Redesigning a nanobody against a bacterial NadR/Ttd14 protein

The starting design was a 116-residue nanobody that sat with its third binding loop, CDR3, pressed against the helices and loops of a bacterial NadR/Ttd14 AAA domain-containing protein. All structures and binding outcomes here were computed, and none was tested by experiment.

Target sequence: MRQHRRFLITGCSGGGKSTLTQALARAGYATVPEPGRRIVKEERAGSGRALPWVDPEGFARRALEMATRDLEGAGAVDTFFDRGTLDAHVALHHLTGAPVPGEWPYSQPVFCVPPWREIFVNDAERMHDFGVAEAEYRRILTALGASEVQYHIVPKLSVEERLAFVLERI

Starting nanobody: EVQLVESGGGLVQAGGSLGLSCSASGLISSTSIKGWYRQAPGKQREFVARIDGNGDTTYADTVKGRFTISRDNAKNTVYLQMNSLKPEDTAVYYCSSGFWEFWGYWGQGTLVTVSS

A model of the two together, with the target as the first chain:
């Protein structure tokens, strides 16, 4: 018998991953928040050497380590991950040229959020532009397309409709 | 103790050019992504230009073709060459570094005034 399923929500910054993850949590599913905010909190309490604005390569390596531990530590329930090892490997490839794995330790399908202008906002913690989000999205799609993983693009619809889209496909 | 220091601001006539620089002090990766942002009086800070660690650039639509971002990793410095300046380019220009959606360092800014 297979263990409980591990679903990845990947895609660009500002594409609605956290909103979708929160909706899944409200619907009673186990969720794991994205590594980046947790890493920033830990690094601010420590040396600060792997902060994303100090050392993006070190940050991405920390993201890979954290995402791996999140998978290993997930409970005996179906769990959704906001970013994962895929996102970290794609970042490391972009920063260093390191190879991207050809397979991923997540249940199929993987869900990928696209960039869309209507929800793309900046705030005190998020200072990025839409063109950067599009480039991130293309790099994620390239990694998904190079593997045998089944994936879906989450439609540009309401939170409730996006939640339904995900739940209909698991 | 990383500090970002902007310089090169000043008064320039419309149609003129100005070069800004952003120097980083302290321990920061030479491949750290850096961006330029600006804030006009009474307005929110807006994106201007960004250069990634691999040298890829992105520009706001309002500055494409007029502004050029570049970097000198040996000096840990990022530049913004601003050509064909317009009065609406008047703002305080800030540089920042970050990765993904996380941006942590901002300078004090340098004022650019473009007279009509």
């Amino acid at each position: 018998m297979r263990q409980h399923r591990r679903f990845l929500i990947t895609g660009c910054s500002g594409g609605g991953k956290s909103t979708l993850t929160q909706a899944l949590a409200r619907a009673g599913y186990a969720t794991v928040p994205e590594p980046g905010r947790r890493i920033v909190k830990e690094e601010r309490a420590g040396s600060g050497r792997a902060l994303p604005w100090v050392d993006p390569e070190g940050f991405a390596r920390r993201a890979l380590e954290m995402a791996t531990r999140d998978l290993e530590g997930a409970g005996a329930v179906d769990t959704f991950f906001d970013r994962g090892t895929l996102d970290a490997h794609v970042a490391l490839h972009h920063l260093t040229g390191a190879p991207v794995p050809g397979e991923w330790p997540y249940s199929q399908p993987v869900f990928c959020v696209p960039p869309w202008r209507e929800i793309f906002v900046n705030d005190a913690e998020r200072m990025h532009d839409f063109g950067v989000a599009e480039a991130e999205y293309r790099r994620i799609l390239t990694a998904l397309g190079a593997s045998e993983v089944q994936y879906h693009i989450v439609p540009k619809l309401s939170v409730e409709e996006r939640l339904a889209f995900v739940l209909e496909r698991i | 103790e990383v500090q970002l220091v902007e310089s090169g601001g000043g008064l320039v006539q419309a149609g003129g050019s100005l070069g800004l620089s952003c120097s980083a002090s302290g321990l920061i990766s030479s491949t750290s992504i850096k961006g330029w942002y600006r804030q006009a009086p009474g307005k929110q800070r807006e994106f201007v230009a960004r250069i990634d660690g691999n040298g890829d650039t992105t520009y706001a639509d309002t500055v494409k073709g007029r502004f050029t971002i570049s970097r000198d990793n040996a000096k840990n410095t990022v530049y913004l060459q601003m050509n064909s300046l317009k009065p609406e380019d008047t703002a305080v220009y800030y540089c920042s570094s970050g990765f993904w959606e996380f941006w942590g360092y901002w300078g004090q800014g340098t004022l650019v005034t473009v007279s009509s």

Residues are numbered sequentially along each chain, without an antibody numbering scheme. In the nanobody's CDR3, F99, W100 and F102 gathered around target F59, while S97 hydrogen-bonded to the backbone of target W53. CDR1 ran alongside target V54 and P56. Nanobody Y37, W103 and W106 met target M127, and R50 in CDR2 rested against target V132.

The first trial applied L27F/N54R, and binding was predicted to be enhanced. In CDR1, L27 had only grazed target V54, whereas the larger phenylalanine settled against it, a natural pairing of nonpolar side chains. Nanobody position 54, in CDR2, brushed target H94 as either asparagine or arginine. The added packing offered a plausible explanation, but the changes came together and neither could take the credit. Both entered the working design, the best so far and the basis for the next trial.

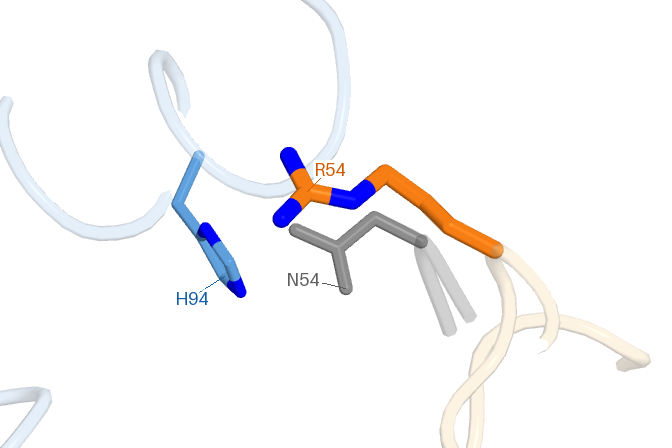
N54R beside target H94, with the old side chain in gray, the new one in orange and the target in blue. The close-ups each come from a single predicted structure, whose polar contacts are dashed; the description keeps to bonds found in a majority of the models.

The S32L/F99L/F102L variant showed far poorer predicted binding and was dropped. S32 in CDR1 had touched target P56. F99 had filled a nonpolar patch of target P52, P56, F59, A91 and L95, and F102 had lain between the target's G36 to V40 stretch and its P52, W53 and F59. The variant could not be placed reliably on the target. Leucine is hydrophobic but lacks a broad, flat ring, so it may have filled these sites poorly, or crowded position 32.

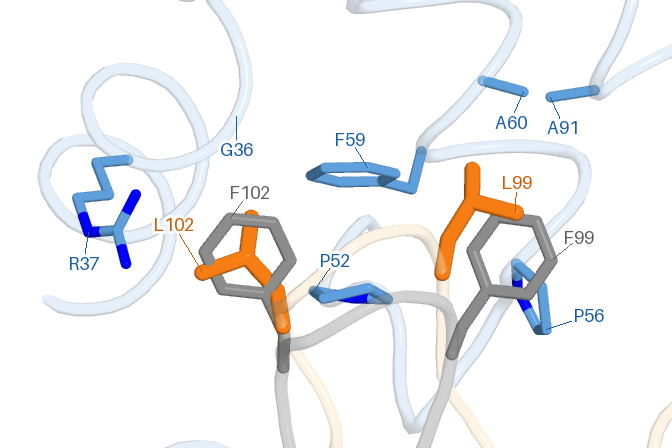
F102L and F99L among target G36, R37, P52, P56, F59 and A91.

The T31I/S32N/E101D variant was expected to bind much worse, and was set aside. In CDR1, T31 had skimmed the target around D55 to E57, and S32 had leaned on target P56. E101 in CDR3 had hydrogen-bonded to target S13 and lain against R126, despite the like charge of target E34 nearby. No dependable complex emerged. The shorter aspartate may have lost that bond while keeping the repulsion, though the bulkier CDR1 residues could also have been responsible.

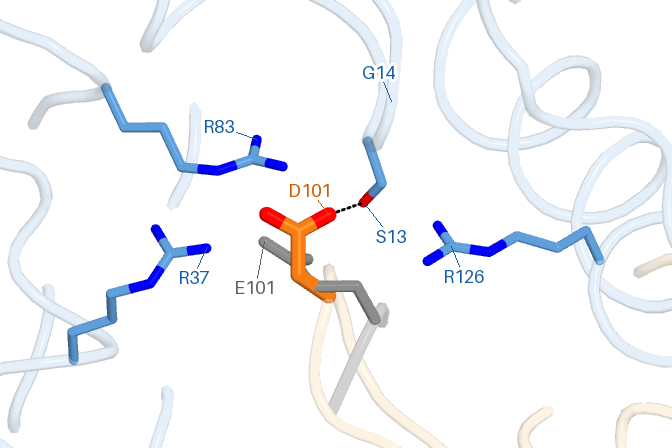
E101D with target S13, G14, R37, R83 and R126.

Next came F27Y/S29M/W103R. Predicted affinity worsened, and the working design stood. F27 had packed on target V54, S29 had formed a backbone-to-backbone hydrogen bond with that same valine, and W103 in CDR3 had covered target M127. The new contacts were uncertain. Methionine pairs well with aromatic rings, so a charged arginine was plausibly a poor substitute for tryptophan, but its effect could not be separated from the CDR1 changes.

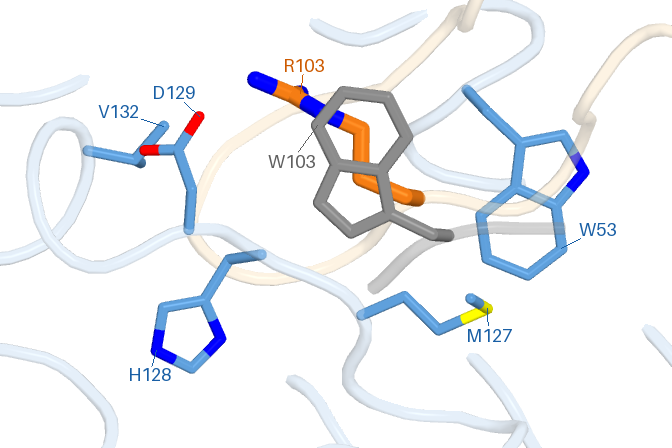
W103R near target W53, M127, H128, D129 and V132.

With F27R/W103L/G104V applied, modelled binding was sharply reduced. The changes removed the rings facing target V54 and M127 and put a branched side chain on a CDR3 glycine that had lightly touched target W53. Lost packing or a stiffer loop could each have hurt. The variant had no trustworthy pose to decide between them, and it was discarded.

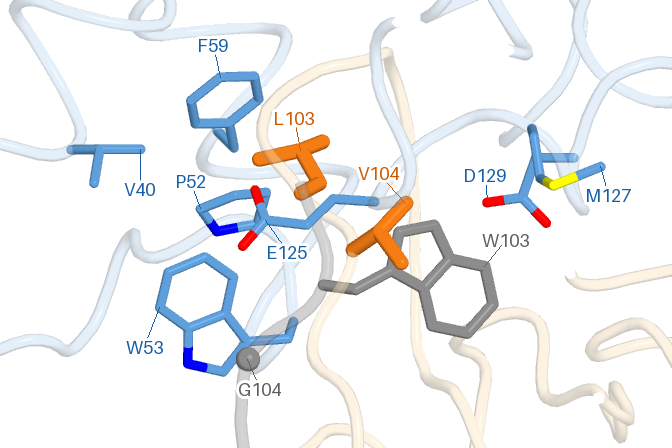
W103L and G104V with target residues including P52, W53, F59 and M127.

The S32Y/G98R variant showed much poorer computed binding and was not kept. Two small nanobody residues became large ones: S32 against target P56, and G98, in CDR3, at the edge of target P52 and W53. No convincing bound arrangement was found, perhaps because the nanobody approached this target loop too closely to accommodate the bulk.

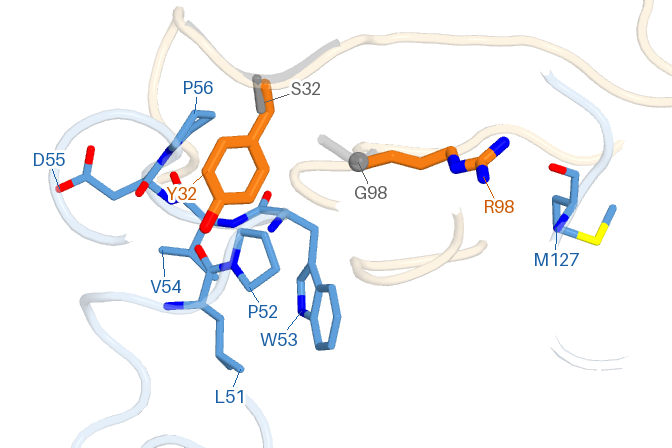
S32Y and G98R laid onto the earlier design's pose, with target L51 through P56 and M127.

The I28F/G98N/W103Y variant probably bound far worse, by prediction, and was also left behind. I28 in CDR1 had made only glancing contact with target W53 and V54, and the variant's placement was unresolved. Tyrosine preserved an aromatic ring at the position facing target M127, though a smaller one. Glycine can adopt backbone shapes that most residues resist, so even a modest asparagine at nanobody position 98 might have disturbed CDR3.

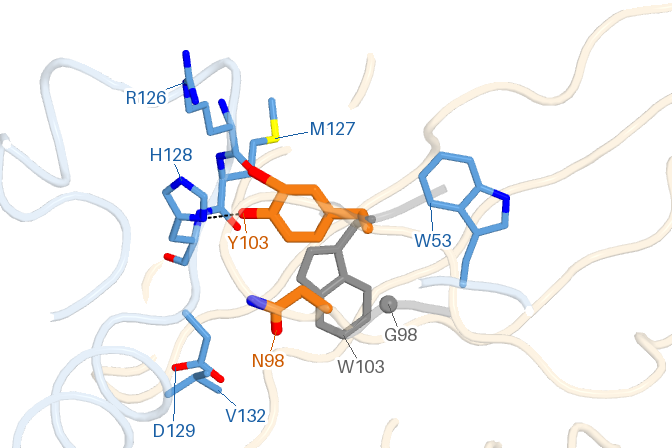
W103Y and G98N with target W53, R126 through D129, and V132.

The next trial was R50T/G98L. Predicted affinity fell steeply, and neither change stayed. In the working design, R50 lay along target D129 and V132 and formed a salt bridge with the aspartate. Short, neutral threonine could not supply that charge pairing, while leucine added bulk where G98 had bordered target P52 and W53. Either might explain why the variant found no clear position on the target.

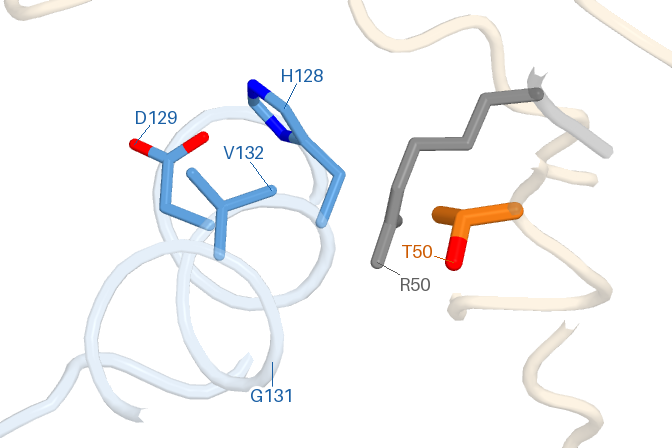
R50T beside target H128, D129, G131 and V132.

With S29R/R50F/G98Y applied, binding was again predicted to be greatly reduced. Phenylalanine removed the positive charge facing target D129, arginine replaced a compact serine beside target V54 and D55, and tyrosine put a ring at nanobody position 98. No reliable structure resulted, and the working design held. Large losses had now accompanied several different replacements of G98, which suggested a need for glycine, although it had never been changed alone.

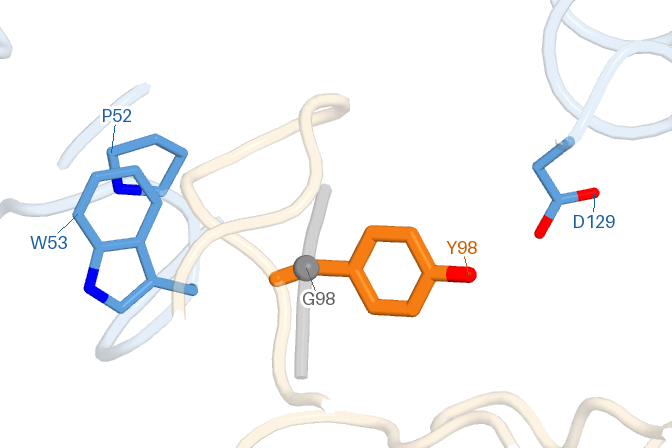
G98Y laid onto the earlier design's pose, with target P52, W53 and D129.

The F27L/T31S variant showed essentially unchanged predicted binding. Leucine only brushed target R49 and V54, where phenylalanine had packed on the valine, and serine gave up the faint contacts of nanobody T31. These CDR1 contacts seemed to matter little, which cast doubt on the ring as the source of the first trial's gain. The working design kept F27 and T31.

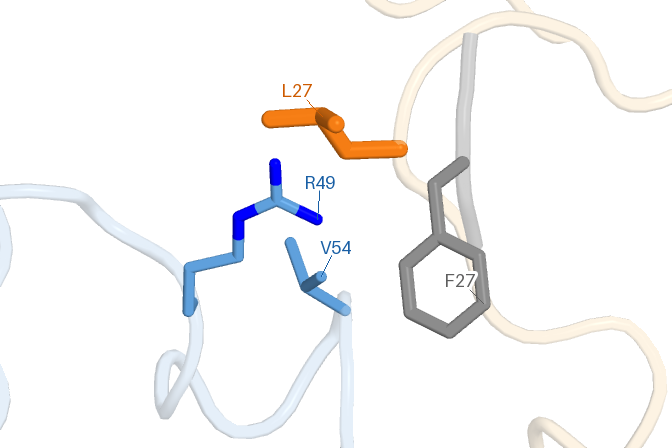
F27L next to target R49 and V54.

The R50Y/F102Y/Y105D variant was expected to bind the target better. Y50 stayed against target D129 and V132 but lost the salt bridge. Y102 occupied the phenylalanine's site and added hydrogen bonds to target E34 and the backbone of target R37. At the end of CDR3, Y105 had lain on target W53 and V54, whereas aspartate made no lasting contact.

The framework contacts shifted too. Nanobody E1 now packed on target W53 and formed a salt bridge with target R44, while nanobody R45 lost its contact with target M127. Removing the tyrosine at 105 may have made room for the start of the chain to reach the target. All three changes were carried forward, their separate contributions unknown.

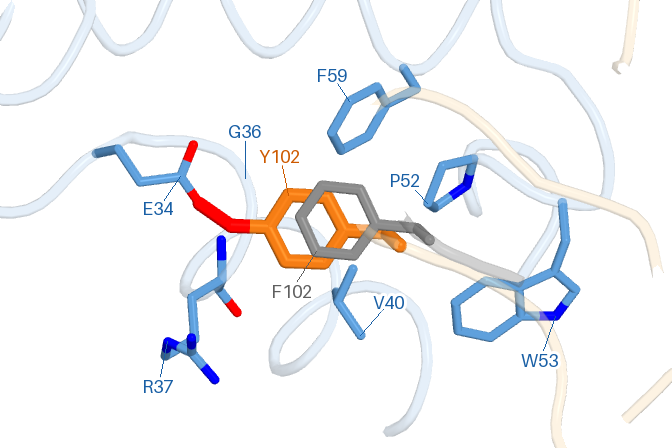
F102Y among target E34, G36, R37, V40, P52, W53 and F59.

Then came F27M/S32P/Y102K. Computed affinity worsened greatly, and the variant, which had no well-defined pose, was rejected. Lysine put a flexible, charged chain where the ring of Y102 had fitted against target V40, P52, W53 and F59, with the positive R37 close by. That was a likely mismatch, though proline beside target P56 could also have distorted CDR1, and methionine removed the ring on target V54.

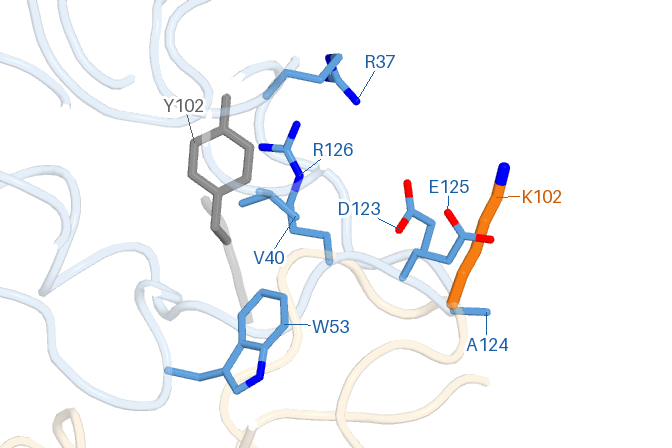
Y102K laid onto the earlier design's pose, with target R37, V40, W53 and D123 through R126.

With T31S/D105Y applied, predicted binding was reduced. The restored tyrosine returned to target W53 and V54, and nanobody E1 lost both its contact with that tryptophan and its salt bridge to target R44. S31, like the threonine before it, only skimmed the target near P56. Since T31S had earlier been part of a neutral trial, position 105 was the likelier cause, its ring apparently displacing a more useful interaction. D105 and T31 stayed.

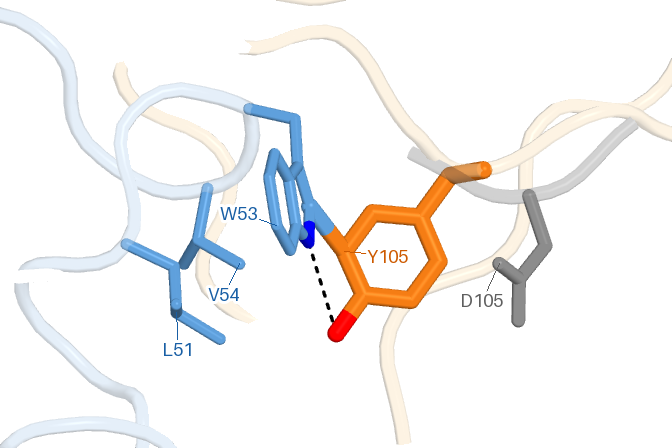
D105Y with target L51, W53 and V54, the old binder laid onto the new pose.

The S29A/Y50R/Y102F variant showed better modelled binding. R50 regained its salt bridge with target D129. F102 gave up the tyrosine's hydrogen bonds but kept the same packing partners, and A29 preserved the serine's backbone bond to target V54 and its contact with D55. That bond needs no side-chain hydroxyl, so alanine could serve. The recovered charge pair may have outweighed the lost hydrogen bonds, although no change was isolated. This became the working design, and with two changes reversed it differed from the first trial's design only by S29A and Y105D.

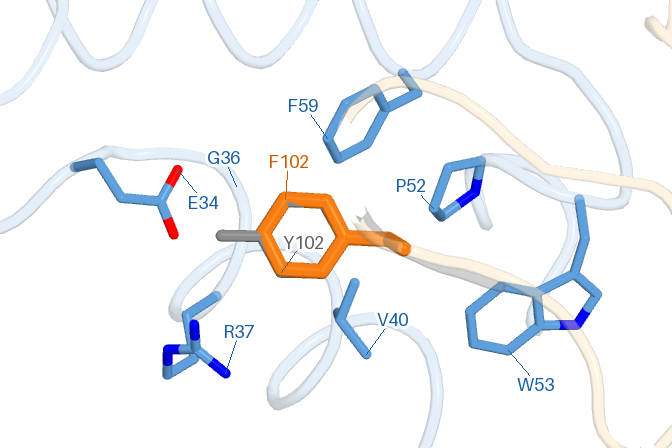
Y102F surrounded by target E34, G36, R37, V40, P52, W53 and F59.

The D52E/R54Y/S96F variant was predicted to bind far worse and was not adopted. In CDR2, R54 had by now formed a hydrogen bond to the backbone of target H94. Tyrosine instead bonded to the backbone of target L95 and T96 and packed on the leucine. Nanobody position 52 still only grazed target H94, and F96 in CDR3 lost the serine's slight touch on target M127. Elsewhere, W100 gained a hydrogen bond to target E136, and framework F47 came away from target D129. These exchanges did not readily explain so large a loss.

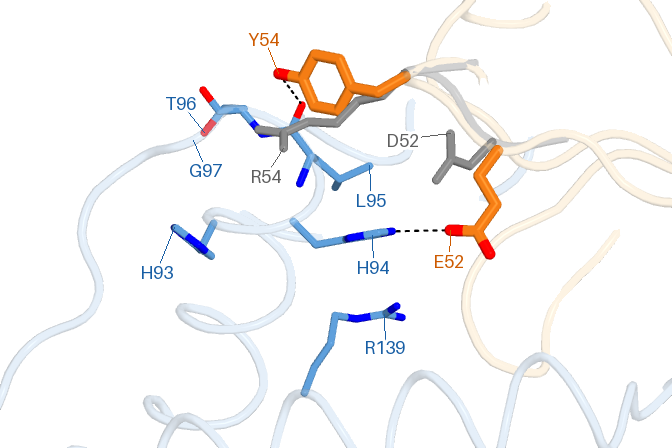
R54Y and D52E beside target H93 through G97 and R139.

The following trial made G98R/F102D. Expected affinity dropped heavily, leaving the working design as it was. Aspartate replaced the ring of F102 with a small negative group in a largely nonpolar site bordered by target E34, itself negative. Arginine again replaced the glycine near target P52 and W53. With no credible complex to inspect, lost packing, repulsion and crowding all remained possible causes.

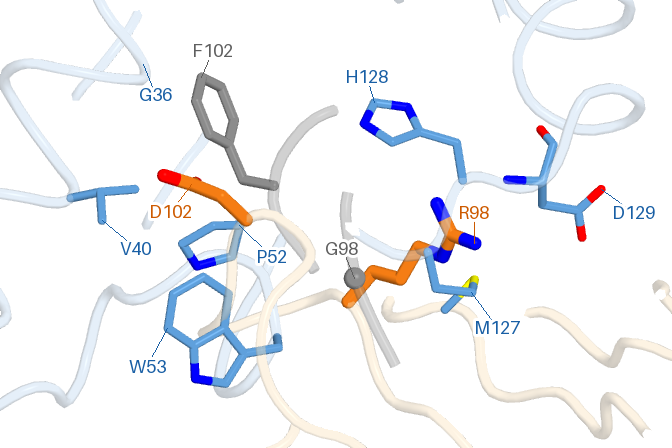
F102D and G98R laid onto the earlier design's pose, with target G36, V40, P52, W53 and M127 through D129.

With S97Y/W100K applied, computed binding was greatly reduced, and both changes were discarded. In CDR3, S97 had tucked against target W53 and bonded to its backbone, while W100 had spanned target F59, A63, R83 and D87. The variant could not be positioned with confidence. Tyrosine was probably too large for the serine's place, and lysine could hardly reproduce the broad face of tryptophan.

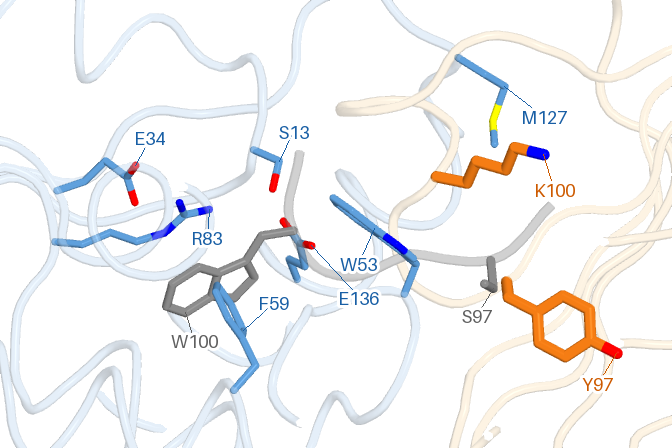
W100K and S97Y laid onto the earlier design's pose, with target residues including E34, W53, F59, R83 and E136.

The F27L/R50T variant showed far poorer predicted binding and was not retained. L27 kept the phenylalanine's contact with target R49 but lost V54, which nanobody V2 picked up. T50 still reached target V132 but lost both the packing and the salt bridge with D129, and nanobody W103 came off target M127. Because F27L had been tolerated in an earlier design, the loss of R50 was the stronger suspect.

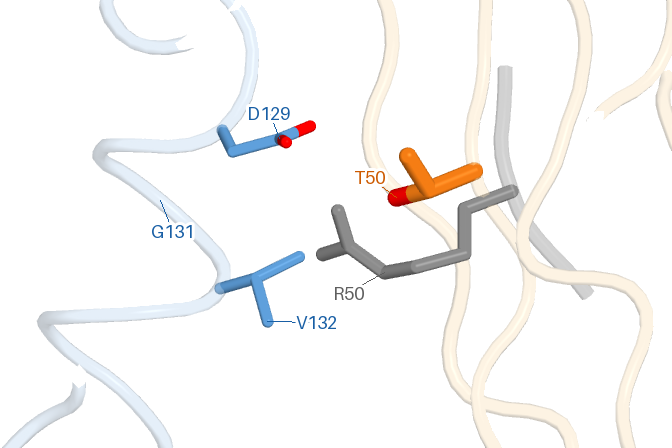
R50T facing target D129, G131 and V132.

The best design overall was the one produced by the S29A/Y50R/Y102F trial. Relative to the start it carried L27F/S29A/N54R/Y105D, its predicted binding was far better, and its interface was modelled with confidence.

Final nanobody: EVQLVESGGGLVQAGGSLGLSCSASGFIASTSIKGWYRQAPGKQREFVARIDGRGDTTYADTVKGRFTISRDNAKNTVYLQMNSLKPEDTAVYYCSSGFWEFWGDWGQGTLVTVSS

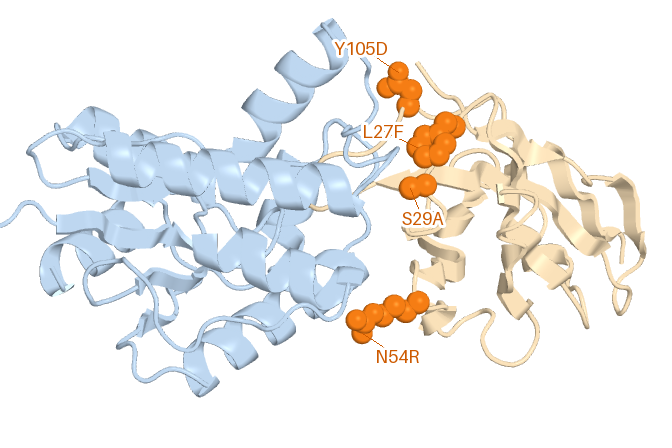
The whole final complex, with the target in pale blue, the nanobody in pale orange and the side chains that differ from the start as orange spheres.

Against this target, the predictions favor a binder with an aromatic CDR3 core: F99, W100 and F102 around target F59, and W103 on target M127. Both phenylalanine and tyrosine appeared at 102 in improved designs, whereas variants with leucine or charged residues at these aromatic positions fared worse. The predictions also favor small binder residues along the target's P52 to P56 stretch, namely serine or alanine at 29, serine at 32 and 97, and glycine at 98, so added bulk there is best avoided. All of these preferences are inferred from changes made in combination.

Around that core, the favored design pairs charges: binder R50 with target D129, binder E101 with target R83, and binder E1 with target R44. Tyrosine was workable at binder position 50, but both variants with threonine there fared badly. At the edges, the best design has F27 on target R49 and V54, and R54 reaching the backbone of target H94. At binder position 105 the predictions lean toward aspartate over tyrosine, apparently because it leaves target W53 and R44 accessible to the nanobody's first residue.